# Substitutions in a minibinder against a ubiquitin-like target

The starting design was an 80-residue minibinder that laid its first helix across the strands and adjoining loops of ubiquitin-60S ribosomal protein L40-like, from Batoidea. All structures and binding outcomes described here were predicted by computation, and none was measured at the bench.

Target sequence: MGKTYQVFVNGLKGKTNTIDIGESEDDFKRMTVLSLKKKVVEKVLSEVGDTCDLRLLFSNEQLEDKKTLADYGIQDRSTILAVLGLVGGGMYSE

Starting design: QSSLWPKSLLVDLANTGLYILYENGLMSKKRAKKILRRIKRYIKRRSKKELLKFQNKAIYLIQNFEKKSEELVKFLEGVQ

The predicted pose of the binder on its target:
Amino acid sequence: MGKTYQVFVNGLKGKTNTIDIGESEDDFKRMTVLSLKKKVVEKVLSEVGDTCDLRLLFSNEQLEDKKTLADYGIQDRSTILAVLGLVGGGMYSE
Amino acid sequence: QSSLWPKSLLVDLANTGLYILYENGLMSKKRAKKILRRIKRYIKRRSKKELLKFQNKAIYLIQNFEKKSEELVKFLEGVQ
Repeated sequence: MGKTYQVFVNGLKGKTNTIDIGESEDDFKRMTVLSLKKKVVEKVLSEVGDTCDLRLLFSNEQLEDKKTLADYGIQDRSTILAVLGLVGGGMYSE
Repeated sequence: QSSLWPKSLLVDLANTGLYILYENGLMSKKRAKKILRRIKRYIKRRSKKELLKFQNKAIYLIQNFEKKSEELVKFLEGVQ
């Protein structure tokens, strides 16, 4: 009620990107890493599409798709590093 | 902390930096591909200590791209 949960994502577009998760702490804690990746792609990488492999890291640990934000101790306004993998050269038609 | 990432993730980190440069008009697509191939070779050949330095500097420059764009260009172009 009234609080917006969000994370900051570095490493894309050369800037810090704010990703809004929602207004529920439970929804934030239960969000899977895969769902977060989809939000990042939709907001920041829409022109790159499905051809890139996005990896997210928190505290130097690579985040696994099926785990939740709570599993990694990610909190509201935590900063996450995004790293773009090579998937068939999709980023610049490689 | 400063533990060394797997080599595949270091390649992806380098690619992330090159993509930022390409997208911001600081490097051509052709040049970025050439540099990435050279960085892949560097990552394969260098010691754990050297790769940790590469990792930490790449992360720093990417996270501070708005202030360090020319440094990121020089860093990635200079990998041997």

On helix 1 of the binder, D12 formed a salt bridge with target R55, and L9 rested against the same arginine. Binder N15 and T16 hydrogen-bonded to the backbone of target L84. Further along, binder Y19 lay against target L84, M91 and Y92, while binder I20 and E23 met the target loop running from G11 to G14.

From helix 2, binder K29, K33 and L36 reached the target's C-terminal stretch at L86, Y92 and S93. From helix 3, binder I59 touched target L81 and binder F65 touched target G14. Binder W5, in the N-terminal loop, sat on target L57.

Each design was made from the incumbent, the best design up to that point, and compared with it. Substitutions always refer to the binder.

## Helix 1 and its neighbours

The design with Q1R and E23K ranked about the same as the start, which remained the incumbent. Binder Q1 had only grazed target N60, and arginine found no lasting partner. Binder E23 had formed a salt bridge with target K13, which disappeared when the charge was reversed. That ion pair therefore seemed to contribute little, as is common for salt bridges open to water.

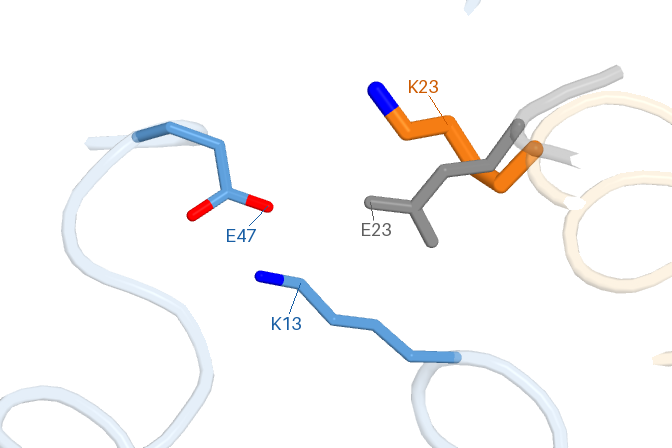
E23K is shown with target K13 and E47, with the old side chain in gray, the new one in orange and target residues in blue. Dashes in these pictures mark polar contacts in a single prediction; the discussion ignores those that don't recur across predictions.

L9M with Y22V ranked worse. Binder L9 had leaned on target R55, whereas Y22, further along helix 1, had no steady partner on the target. The variant could not be placed reliably, so its contacts were unknown. Methionine is more flexible than leucine and valine is a relatively poor helix former, so either substitution could have been costly.

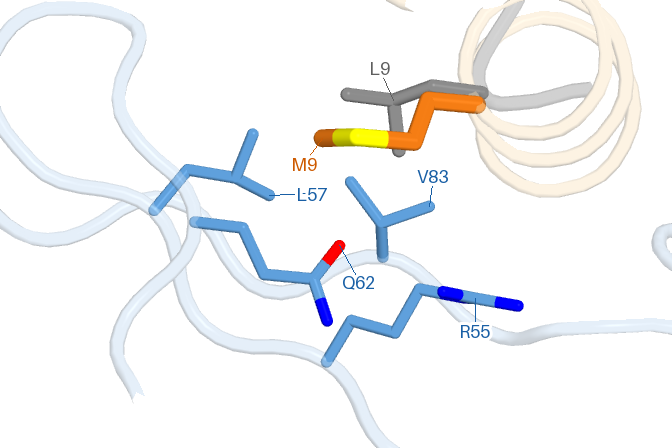
L9M is shown with target R55, L57, Q62 and V83.

Pairing L9M with E66D also gave a worse rank. Binder E66, on helix 3, had lightly brushed target G14 and K15, and again no dependable pose emerged. The recurrence of L9M cast suspicion on methionine beside target R55. It was never tested alone, however, and aspartate is both shorter and less favorable in a helix than glutamate.

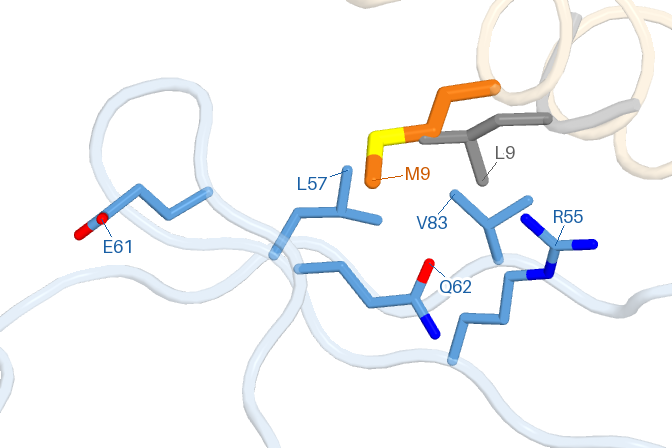
L9M appears among target R55, L57, E61, Q62 and V83.

The combination of T16A and Y22E ranked far worse. Alanine lacks the hydroxyl with which binder T16 could hydrogen-bond to the backbone of target L84, and glutamate put a charge in place of the aromatic ring at position 22. The variant's position on the target was uncertain. Loss of a central hydrogen bond was a plausible cause, though its effect could not be separated from that of Y22E.

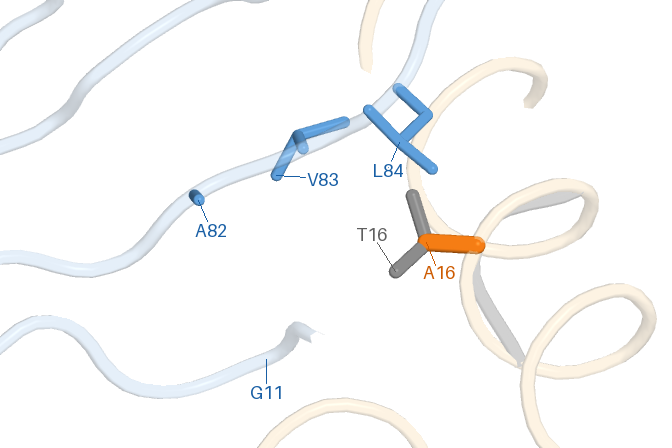
T16A is drawn with target G11, A82, V83 and L84, with the variant laid onto the earlier design's pose.

L13W and N15F together left the rank essentially unchanged and were not kept. Binder L13 had scarcely reached target V83, while the larger tryptophan lay against both V83 and L81. Phenylalanine at binder position 15 gave up the hydrogen bonds to target L84 and Y92 for nonpolar contact with target C52, L84 and L86. Elsewhere, binder W5 gained a hydrogen bond to target N60 and binder L9 reached target L57, but binder I59 left target L81. The gains and losses may have cancelled.

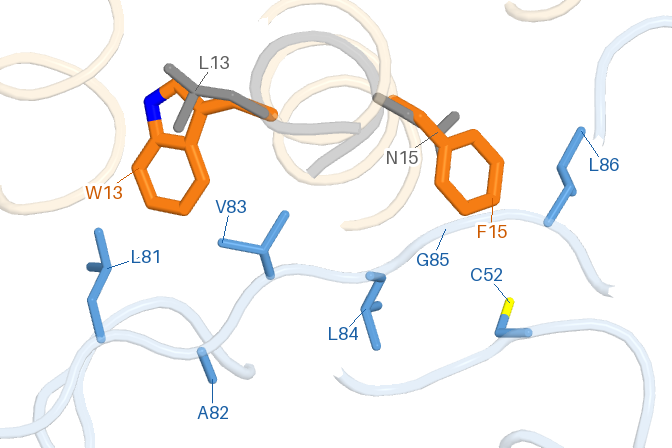
N15F and L13W are shown with target C52, L81, V83, L84 and L86.

With T16Y and E23Q, the design ranked far worse. The substitutions replaced the threonine bonded to the target L84 backbone and neutralized the partner of target K13, and no trustworthy pose resulted. Since the salt bridge had already been lost without evident cost in the E23K design, T16Y was the likelier cause. A tyrosine ring probably did not fit where the helix ran so close to the target strand.

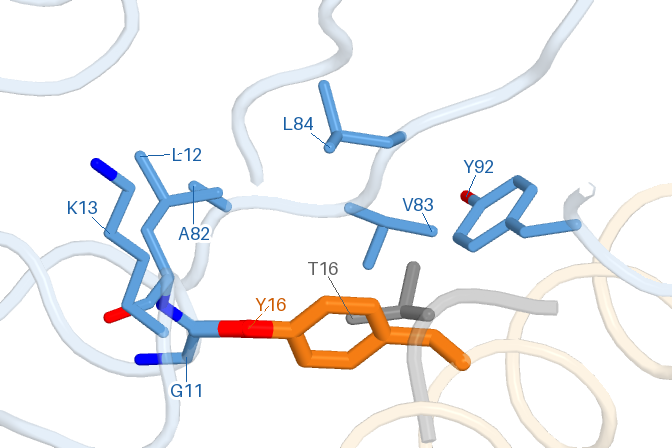
T16Y is shown with target G11, L12, V83, L84 and Y92.

L9A plus Y19M ranked roughly level with the incumbent, which stayed in place. Alanine at binder position 9 still touched target R55. Methionine at position 19 kept the tyrosine's contact with target Y92 but not those with L84 and M91, and binder D12 also drew away from target L84. In this pairing, neither the full leucine nor the aromatic ring appeared essential.

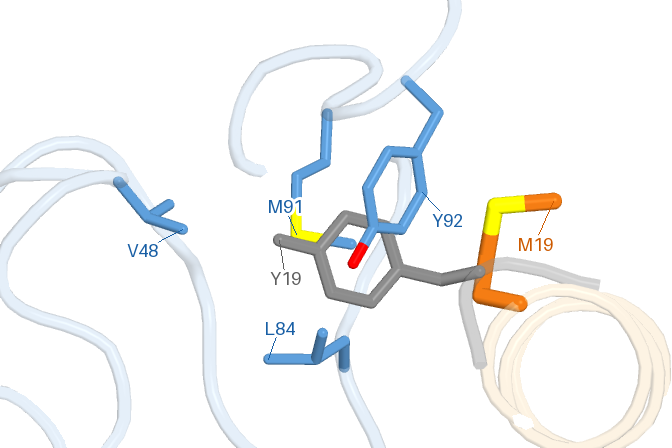
Y19M is shown with target V48, L84, M91 and Y92.

A far worse rank followed from T16Y with I20L. In the incumbent, binder T16 had bonded to the target L84 backbone and binder I20 had covered target G11 and G14. The variant had no reliable placement. I20L was the more conservative change, and every design that replaced T16 had fallen steeply, whether the new residue was smaller or larger. This suggested that the site needed both the compact shape and the hydroxyl of threonine.

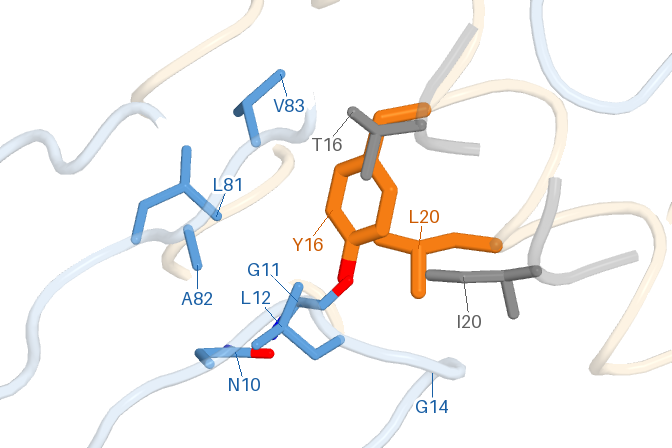
T16Y and I20L appear with target N10, G11, L12, G14, L81 and V83.

The design carrying L13W and K33R ranked worse. Binder L13 had made only glancing contact with target V83, while K33 on helix 2 had lain along target Y92 and hydrogen-bonded to the backbone of target S93. The new pose was too uncertain to interpret. L13W had been tolerated beside N15F, so either arginine suited the target's tail less well or the tryptophan depended on its earlier partner.

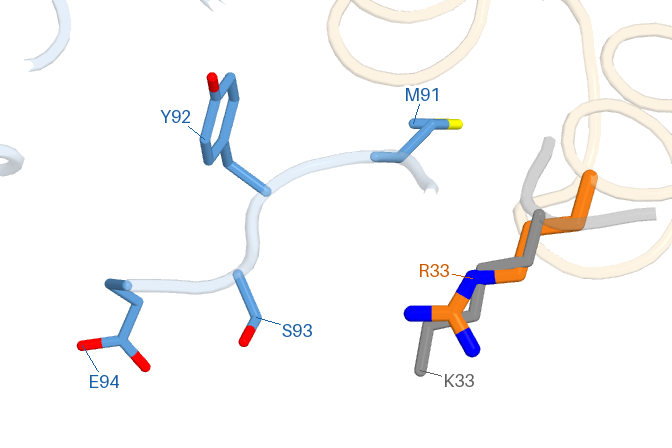
K33R is shown with target M91, Y92, S93 and E94.

L13Q and E23L produced a design that ranked far worse. A polar amide replaced the leucine near target V83, and a hydrophobic side chain replaced the glutamate paired with target K13. With no credible pose, contacts could not explain the size of the drop. One possibility was that rearranging the polar and nonpolar pattern of helix 1 disturbed the binder's own fold.

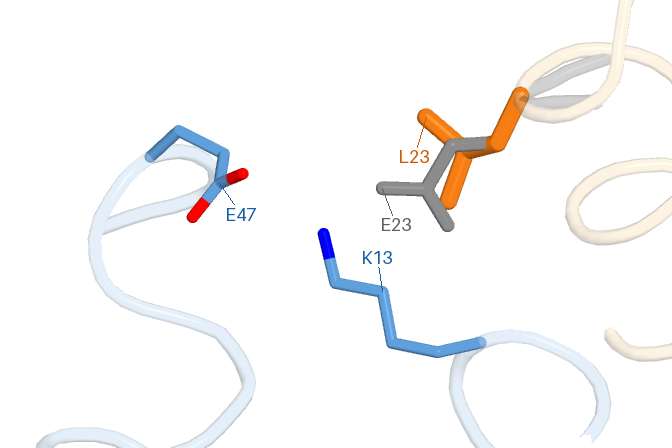
E23L is drawn with target K13 and E47, with the variant laid onto the earlier design's pose.

## Helices 2 and 3 and the interface margins

N15Q with I62S made no real difference to the rank and was not adopted. Glutamine lost the contacts that binder N15 had made with target L84, L86 and Y92. Serine at position 62 met target L81, whereas the isoleucine had skimmed target G11. The whole binder shifted, losing the salt bridge to target R55, the bond from its T16 to target L84 and the contact of its F65 with target G14. In exchange, binder W5 reached target Q62, binder I59 reached target L57, and binder N24 bonded to the target G14 backbone. A different arrangement apparently made up for the losses.

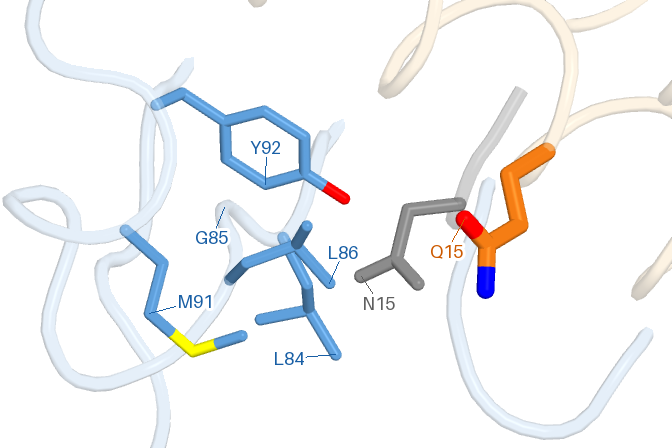
N15Q is shown with target L84, G85, L86, M91 and Y92.

The rank also held about steady with S8R and E66Q, so the incumbent was retained. Binder S8 had been at the fringe of target R55, and arginine there brought like charges close together. Glutamine at position 66 turned a faint contact with target G14 and K15 into a hydrogen bond to the G14 backbone. The repulsion may have offset that bond, or both may have mattered little.

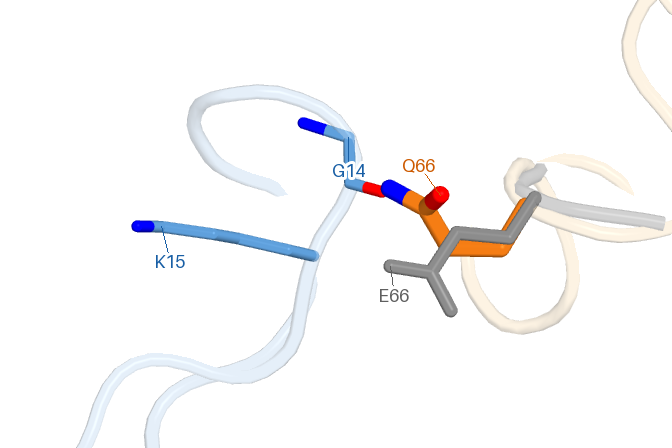
E66Q is shown with target G14 and K15.

Q1L and K29R ranked on a par with the incumbent and were set aside. Leucine at the binder's N-terminus lost the marginal contact with target N60. Arginine at position 29 lay against target Y92 as lysine had, consistent with either long, positively charged side chain suiting the aromatic ring.

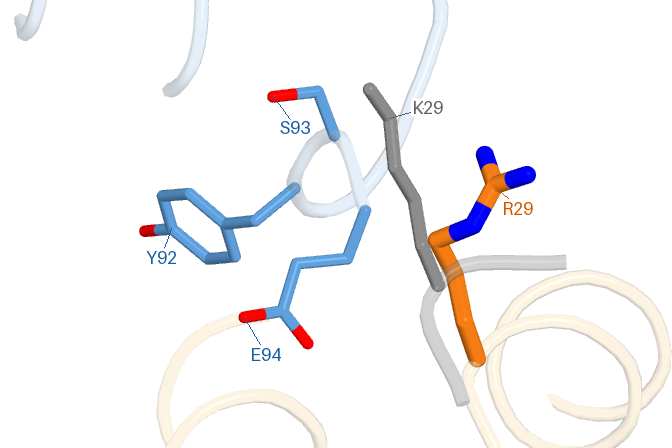
K29R appears with target Y92, S93 and E94.

L36F with Q63M ranked better and became the incumbent. Phenylalanine on helix 2 kept the leucine's contact with target L86. On helix 3, binder Q63 had hardly engaged target N10 and L81, whereas methionine settled against target N10, T79 and L81 and hydrogen-bonded to N10 through its own backbone. Binder W5 also gained a bond to the target N60 backbone and binder E66 met target K15, while binder I20 lost target G14. A flexible nonpolar side chain covering the strand surface around L81 offered a reasonable explanation, although L36F may have contributed too.

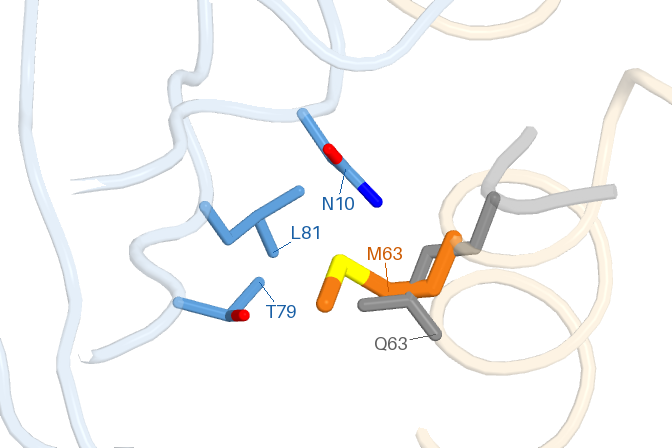
Q63M is shown with target N10, T79 and L81.

## Helix 1 between the target's loop and tail

Added to that incumbent, Q1N and Y19M ranked better, and both were carried forward. Neither residue at binder position 1 held a stable contact. Binder Y19 had touched target M91 and made a backbone hydrogen bond to target Y92. The methionine instead lay against target L84 and M91, and binder I20 regained target G14. A pliable hydrophobic side chain may have fitted these aliphatic neighbours more easily than a ring. Because Y19M had brought no gain alongside L9A, any benefit seemed to depend on the surrounding sequence, and Q1N could not be excluded.

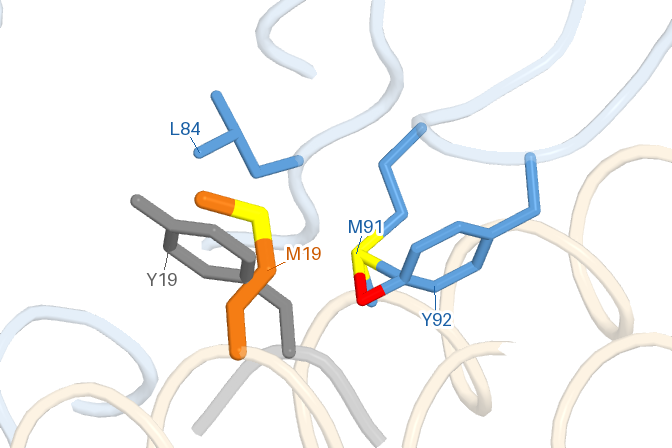
Y19M is shown with target L84, M91 and Y92.

The design with I20Q and N24Q ranked better and took over as incumbent. Binder I20 had offered only nonpolar contact to target G11 and G14. Glutamine stayed against G11 and hydrogen-bonded to the backbone of target L12 and G14. At position 24, where asparagine had only just reached the loop, the longer glutamine bonded to the target K13 backbone and rested on G14. Binder N15 gained contact with target Y92, and target V83 met binder T16 instead of binder L9. A glycine-rich loop leaves its backbone accessible, which probably favored long amide side chains, though neither substitution was tested separately.

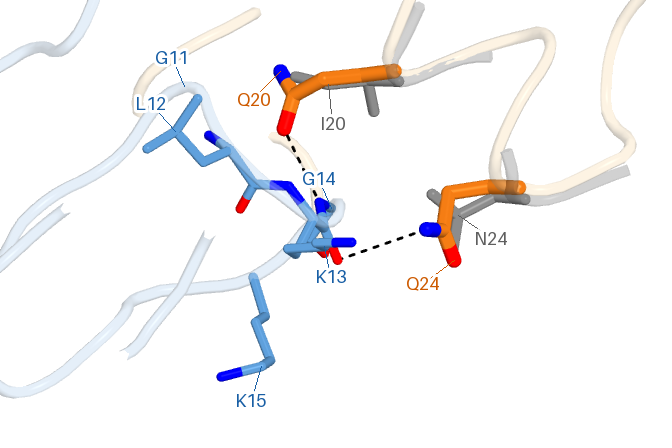
I20Q and N24Q are shown with target G11, L12, K13, G14 and K15.

L13W with Y22T ranked far worse and was discarded. Binder L13 had lightly touched target L81 and V83, and tryptophan managed only a slight contact with V83. Binder Y22 had by now come to rest on target M91, but threonine merely grazed M91 and Y92. Binder W5 lost its hold on target N60, and binder N15 lost its bond to the target L84 backbone. A new bond from binder S8 to target R55, and contacts from binder L9 to target L57 and V83, evidently did not compensate. Every design that replaced Y22 had ranked worse, suggesting a role in supporting the binder's helix or the target's tail, although L13W may have shared the blame.

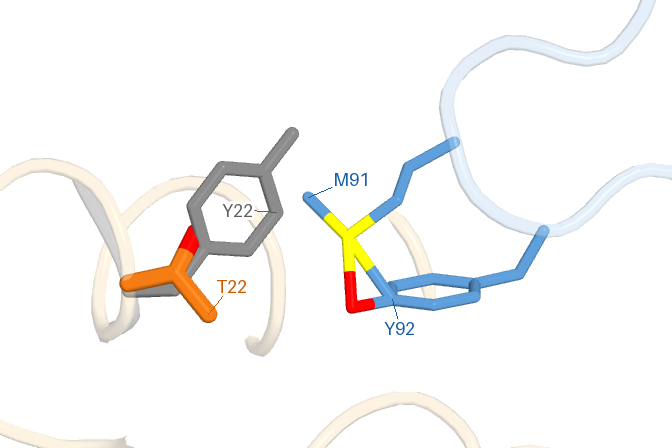
Y22T is drawn with target M91 and Y92, with the old binder laid onto the new pose.

## The whole interface

The best design overall carried Q1N, Y19M, I20Q, N24Q, L36F and Q63M. It ranked far better than the start, and its interface was predicted with confidence.

Final design: NSSLWPKSLLVDLANTGLMQLYEQGLMSKKRAKKIFRRIKRYIKRRSKKELLKFQNKAIYLIMNFEKKSEELVKFLEGVQ

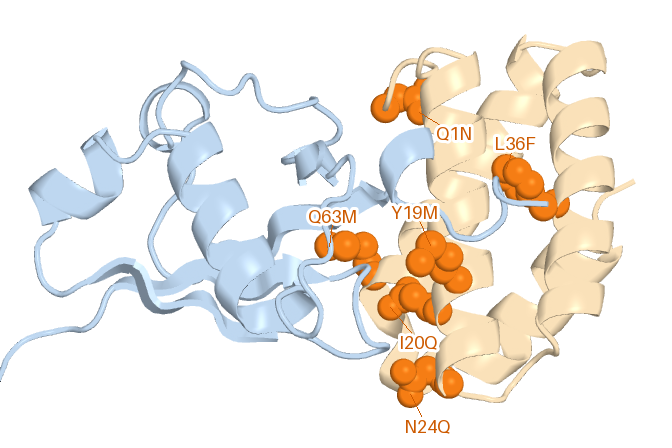
The final complex is shown with the target in pale blue, the binder in pale orange and the side chains that differ from the start as orange spheres.

The predictions favored a binder whose first helix ran close to the target strand at V83 and L84. At its centre, binder T16 and N15 hydrogen-bonded to the target L84 backbone, and the acidic binder D12 paired with target R55. Threonine appeared particularly well suited to position 16, while position 15 was more tolerant. Facing the target's G11 to G14 loop, the preferred design had glutamines at binder positions 20 and 24, long enough to bond to the backbone.

Around these polar contacts, the models favored hydrophobic side chains. Binder M63 and I59 covered target L81, binder M19 lay on target L84 and G90, and binder W5 sat on target L57 and N60. The aromatic binder residues Y22 and F36 met target M91, with F36 also against target Y92.

The predictions argued against alanine or tyrosine at binder position 16 and against removing the ring at 22. Methionine at 9 was also suspect, as was L13Q combined with E23L, and no design with tryptophan at 13 improved the rank. Each of these cautions rested on paired substitutions. Designs that added positive charge at binder positions 1, 8 or 23 brought no predicted gain in binding.